# Mutating a minibinder against a Planococcus Rep protein

The starting design is a 68-residue minibinder that rests its second and third helices against a largely helical surface of its target, the Initiator Rep protein WH1 domain-containing protein from Planococcus.

Target sequence: MGVFILEHQIINEGKYMMEIYQGNALTEMEKKIIFIVASLVNKTDQEDQTYELPIDELYRFLELEGLNSHLQFKEIIDELMSKVVEIPREDGGWLMTHWLASVKYIKDTEVIQFTFSSKLMPYFLQLKRYLFNCKS

Starting design: NEELKKAVERFEKKFEQYKKAIENGVTDKQILQRGRFALAASKLSIMEGNAELAKKFADNFEEIFGAQ

On binder helix 2, Phe37, Ala41 and Leu44 cover a hydrophobic patch that includes target Phe35, Ile36, Leu53, Leu58 and Phe61. From helix 3, binder Leu53 and Phe57 lie against target Arg60 and Phe61. Salt bridges join binder Arg34 to target Glu57 and binder Glu48 to target Lys32.

All structures here are computer models, and every effect on binding is predicted from them rather than measured. Each mutant is made from, and compared with, the parent sequence, meaning the best design so far. Mutations always refer to the binder.

1. What does A58S+N60E+I64V do on helix 3? Result: Predicted binding is weaker, and the parent sequence stays. Binder Asn60 only grazes target Glu57, while Ala58 and Ile64 have no lasting target contact. The mutant cannot be placed reliably. A new glutamate might repel target Glu57, but its effect is not separable from the other mutations.

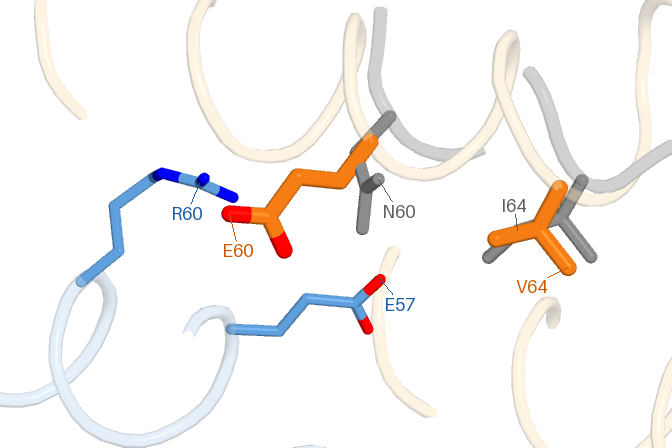
N60E and I64V overlaid on the parent pose near target Glu57 and Arg60, with old side chains gray, new ones orange and target residues blue. Throughout, dashed lines are the polar contacts of just the one model drawn; the discussion ignores those that don't recur across predictions.

2. How does F11Y+Y18F+F37D fare? Result: Predicted affinity falls. The helix 1 positions, 11 and 18, have no steady partner, but binder Phe37 nestles among target Ile36, Leu53, Glu57 and Leu58. No dependable pose emerges. Placing aspartate among hydrophobic groups and beside an acid is a plausible cause, though it is not tested alone.

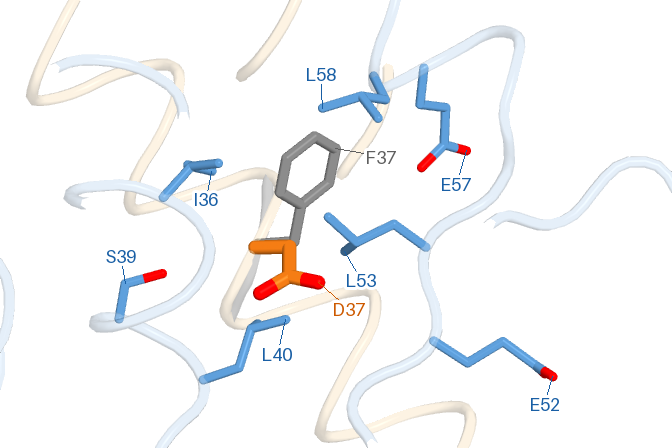
F37D on the parent pose, with target Ile36, Leu53, Glu57 and Leu58.

3. What follows from M47A+F57L+N60K? Result: Computed binding goes down. Binder Phe57 lies against target Glu57, Arg60 and Phe61, whereas Met47 and Asn60 make little or no contact. The mutant's placement is uncertain. Leucine may fit that surface poorly, or lysine may repel target Arg60.

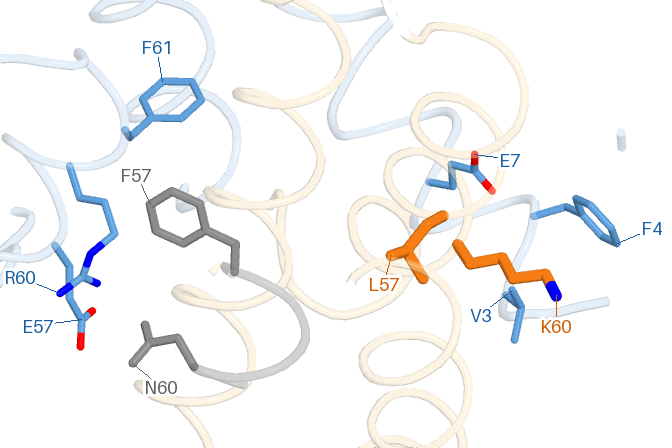
F57L and N60K on the parent pose, near target Glu57, Arg60 and Phe61.

4. Does M47L alone, on helix 2, make a difference? Result: It is expected to hurt. Binder Met47 has no persistent target contact, yet this conservative replacement leaves the complex without a reliable pose. The contacts do not explain the loss.

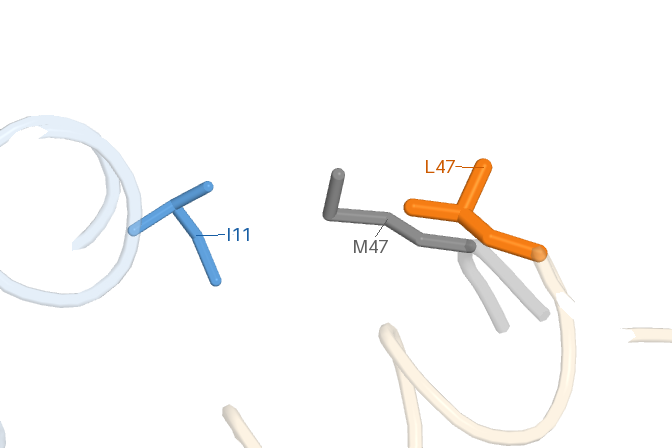
M47L on the parent pose, beside target Ile11.

5. What happens with F11L+F37Y+A41G? Result: Predicted binding weakens. In the parent, binder Phe37 occupies the hydrophobic patch, Ala41 touches target Phe61, and Phe11 has no regular partner. With no trustworthy mutant pose, the reasons are inferred: tyrosine may bury an unpaired hydroxyl, and glycine removes a contacting methyl group and may loosen helix 2.

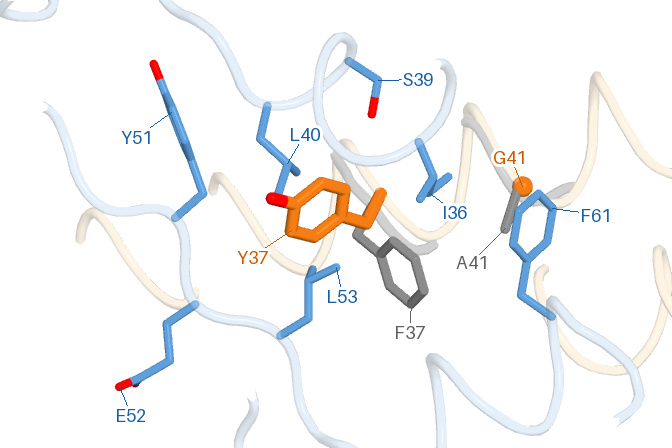
F37Y and A41G on the parent pose, with target Ile36, Leu53 and Phe61.

6. What is the effect of F11Q on helix 1? Result: Computed binding drops. Binder Phe11 makes no steady target contact in this parent, and the mutant has no clear placement. The contacts offer no explanation, although a polar glutamine could disturb packing between the binder's own helices.

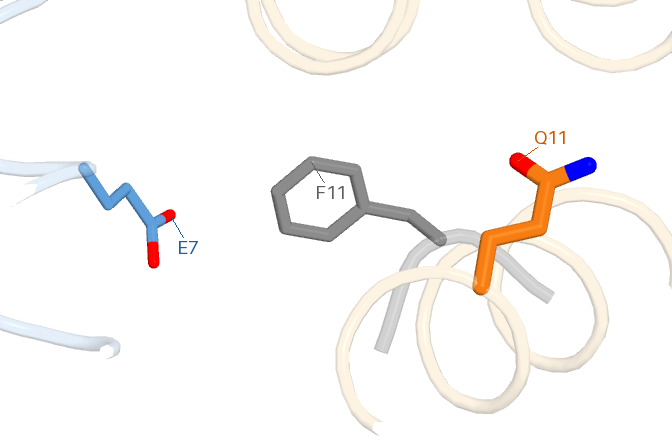
F11Q on the parent pose, near target Glu7.

7. How does E16D+K19V+F57Y compare? Result: Predicted affinity is lower. Binder Glu16 and Lys19 on helix 1 do not engage the target, while Phe57 meets target Glu57, Arg60 and Phe61. The new contacts are unresolved. The added hydroxyl may fit poorly, but aspartate and valine are also weaker helix formers than the residues they replace.

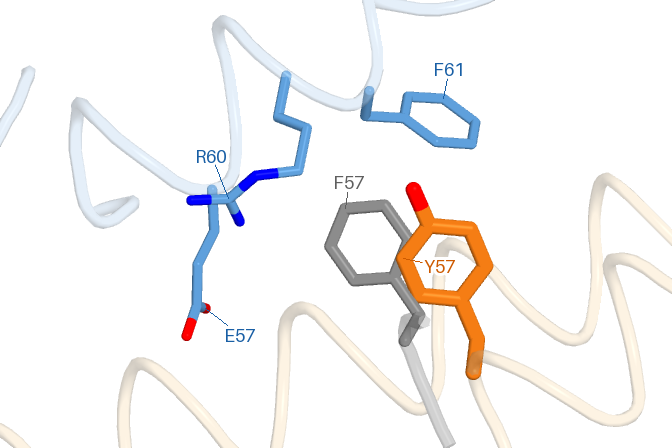
F57Y with target Glu57, Arg60 and Phe61.

8. What does L53F do on helix 3? Result: This mutation is expected to hurt binding. Binder Leu53 fits against target Arg60, Phe61 and Glu63, and no convincing pose is found with phenylalanine. Both side chains are hydrophobic, so the larger, rigid ring may simply be an awkward shape here.

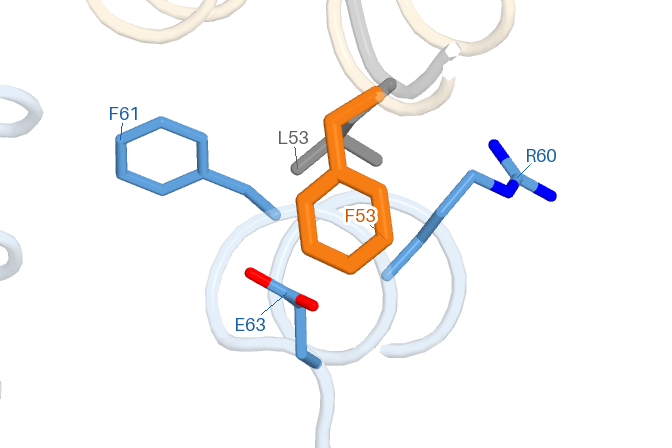
L53F on the parent pose, with target Arg60, Phe61 and Glu63.

9. What comes of K43A on helix 2? Result: Computed binding declines. Binder Lys43 leans on target Ile11, whereas the alanine mutant cannot be positioned with confidence. Lysine has a long hydrocarbon stem as well as a charge, and alanine probably lacks the reach to replace it.

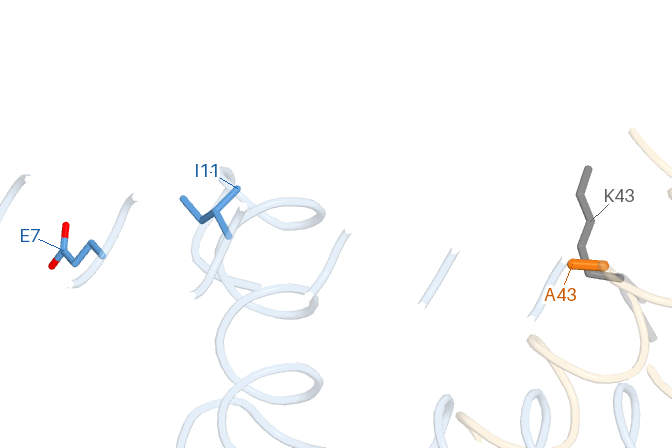
K43A with target Glu7 and Ile11.

10. How does K19A+Q33I+R36W perform? Result: Predicted binding is weaker, so the starting design remains the parent sequence. On helix 2, binder Arg36 hydrogen-bonds to target Asn42 and the backbone of target Leu40, and binder Gln33 brushes target Leu40 and Glu52. Binder Lys19 has no stable contact. The mutant's pose is uncertain; tryptophan may fail to replace arginine's bonds, but no mutation is isolated.

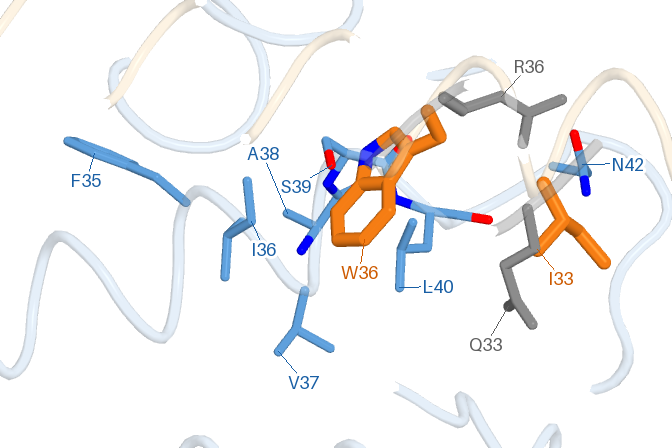
R36W and Q33I on the parent pose, near target Ser39, Leu40 and Asn42.

11. What does F57M do on helix 3? Result: Predicted affinity rises sharply, and this mutant becomes the parent sequence. Binder Met57 keeps the ring's contacts with target Arg60 and Phe61 but leaves target Glu57, and the pose shifts. Binder Asn60 gains a hydrogen bond to target Arg60. There are apparent costs too: binder Arg36 loses its bond to target Asn42, and binder Glu48 approaches the like-charged target Glu28. Flexible, unbranched methionine may permit a fit that phenylalanine, tyrosine and leucine do not, although the last two appear only alongside other mutations.

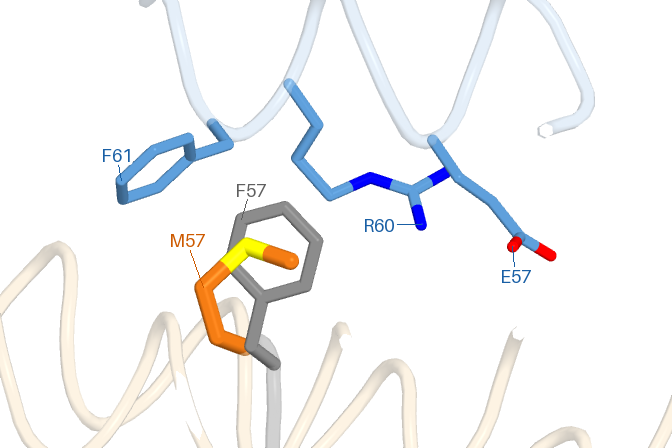
F57M with target Glu57, Arg60 and Phe61.

12. What follows from R36M+M47L+N60L? Result: Predicted binding is stronger, and all three mutations join F57M in the parent sequence. Binder Arg36 bonds to the backbone of target Ser39 and Leu40 but sits near the positive target Lys128; Met36 instead rests on target Phe132. Binder Leu47 lightly touches target Leu131, where Met47 has no steady contact. Binder Leu60 stays against target Glu57 but gives up the hydrogen bond to target Arg60. Trading charge repulsion for hydrophobic packing may explain the gain, but no single mutation can take the credit, and M47L alone is expected to hurt the starting design.

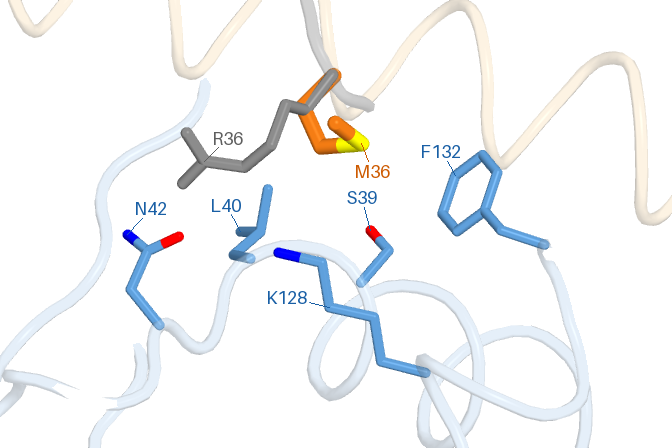
R36M with target Ser39, Leu40, Lys128 and Phe132.

13. What is the effect of L44E on helix 2? Result: Computed binding goes down steeply. Binder Leu44 now sits against target Lys32, Phe35 and Phe61, and the glutamate mutant has no credible pose. Burying a charge beside aromatic rings probably costs more than any attraction to the lysine returns.

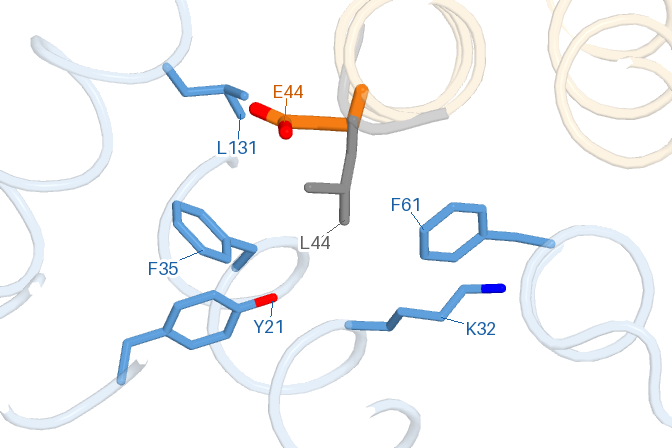
L44E on the parent pose, with target Lys32, Phe35 and Phe61.

14. How does K13R+V26L+A67E fare? Result: Predicted binding is much weaker. These positions lie in helix 1, a loop and helix 3, respectively, and none holds a target contact in the parent. The mutant has no dependable placement, and the contacts leave this large loss unexplained.

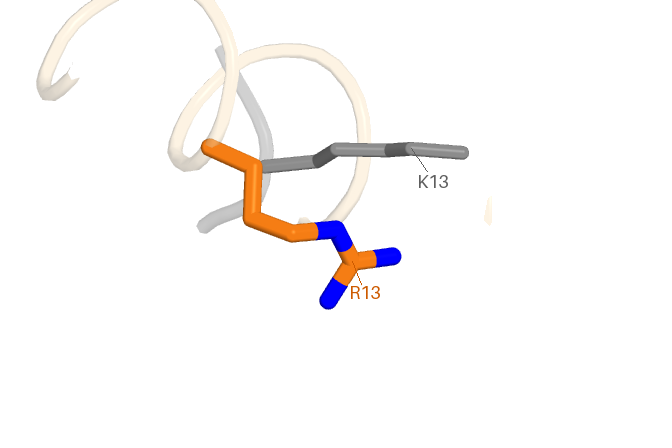
K13R on the parent pose, with no target residue close enough to draw.

15. What happens with R34K+A41E+E63N? Result: Predicted affinity falls substantially. Binder Arg34 touches target Pro54 and forms a salt bridge with target Glu57, binder Ala41 meets target Phe61, and binder Glu63 pairs with target Arg60. The new pose is unresolved, and each mutation could contribute: lysine has less reach, glutamate puts charge against a ring, and neutral asparagine cannot form a salt bridge.

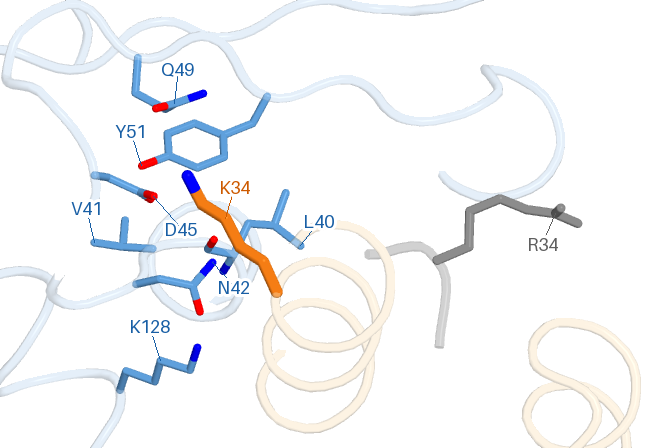
R34K on the parent pose, with target Leu40, Asn42, Asp45 and Tyr51.

16. What does R34V+F37A+M57F do? Result: The combination is expected to hurt greatly, and it yields no reliable pose. Valine cannot keep binder Arg34's salt bridge to target Glu57, alanine removes the ring from the hydrophobic patch, and M57F reverses the favorable mutation beside target Arg60 and Phe61. Their shares of the loss are unknown.

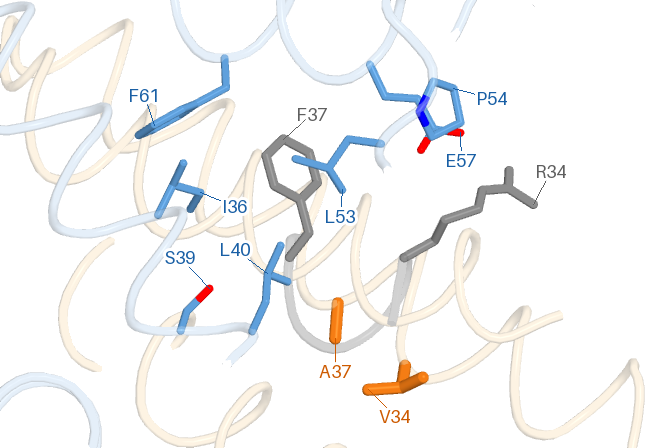
F37A and R34V on the parent pose, with target Ile36, Pro54, Glu57 and Phe61.

17. How does F37M alone compare? Result: Computed binding drops sharply, and the parent sequence is kept. Binder Phe37 contacts target Ile36, Leu53, Glu57, Leu58 and Phe61, while the methionine mutant cannot be placed with confidence. This site probably prefers a broad, wholly nonpolar ring, which also fits the losses in the combinations carrying aspartate, tyrosine or alanine here.

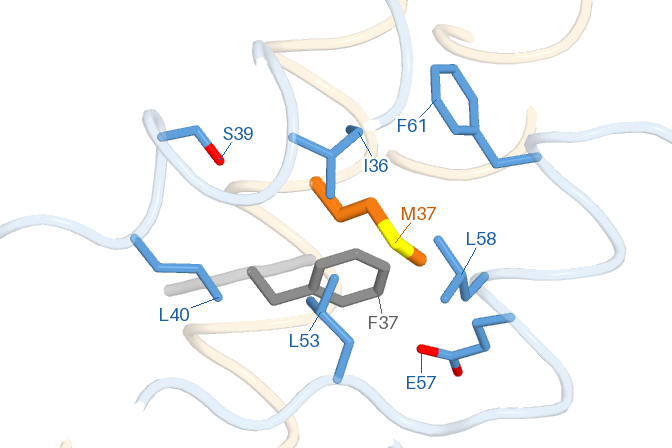
F37M on the parent pose, with target Ile36, Leu53, Leu58 and Phe61.

The best design overall is mutant 12, which carries R36M+M47L+F57M+N60L. Its predicted binding is far stronger than the starting design's, and its interface is modelled with confidence.

Final design: NEELKKAVERFEKKFEQYKKAIENGVTDKQILQRGMFALAASKLSILEGNAELAKKMADLFEEIFGAQ

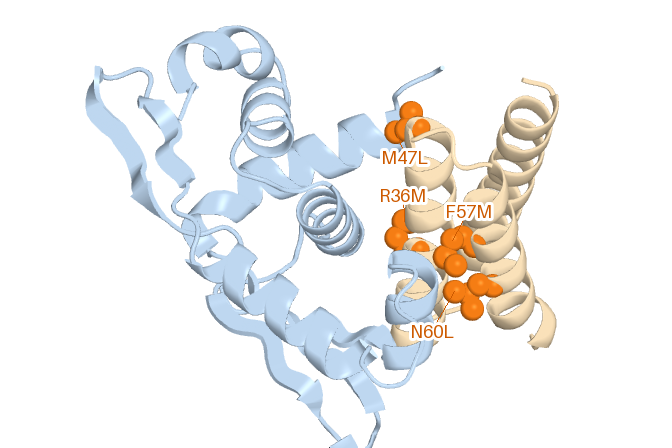
The whole final complex, with the target pale blue, the binder pale orange and the side chains that differ from the start as orange spheres.

Against this target, the predictions favor a closely fitted hydrophobic face on helices 2 and 3, gathered around target Phe61. Single mutations give the clearest evidence for the binder: phenylalanine over methionine at 37, leucine over glutamate at 44, and, in the starting design, leucine over phenylalanine at 53, methionine over phenylalanine at 57 and lysine over alanine at 43. The opposite preferences at 37 and 57 suggest that shape matters as well as hydrophobicity.

Support for the other positions comes largely from combined mutations and the final model. It favors a small alanine at binder position 41, nonpolar Phe11, Phe15 and Met36 around target Phe132, and salt bridges from binder Arg34 to target Glu57 and from binder Glu63 to target Arg60. The predictions argue against putting acids into the hydrophobic face, replacing binder Phe37, or assuming that a position without target contacts is free to change.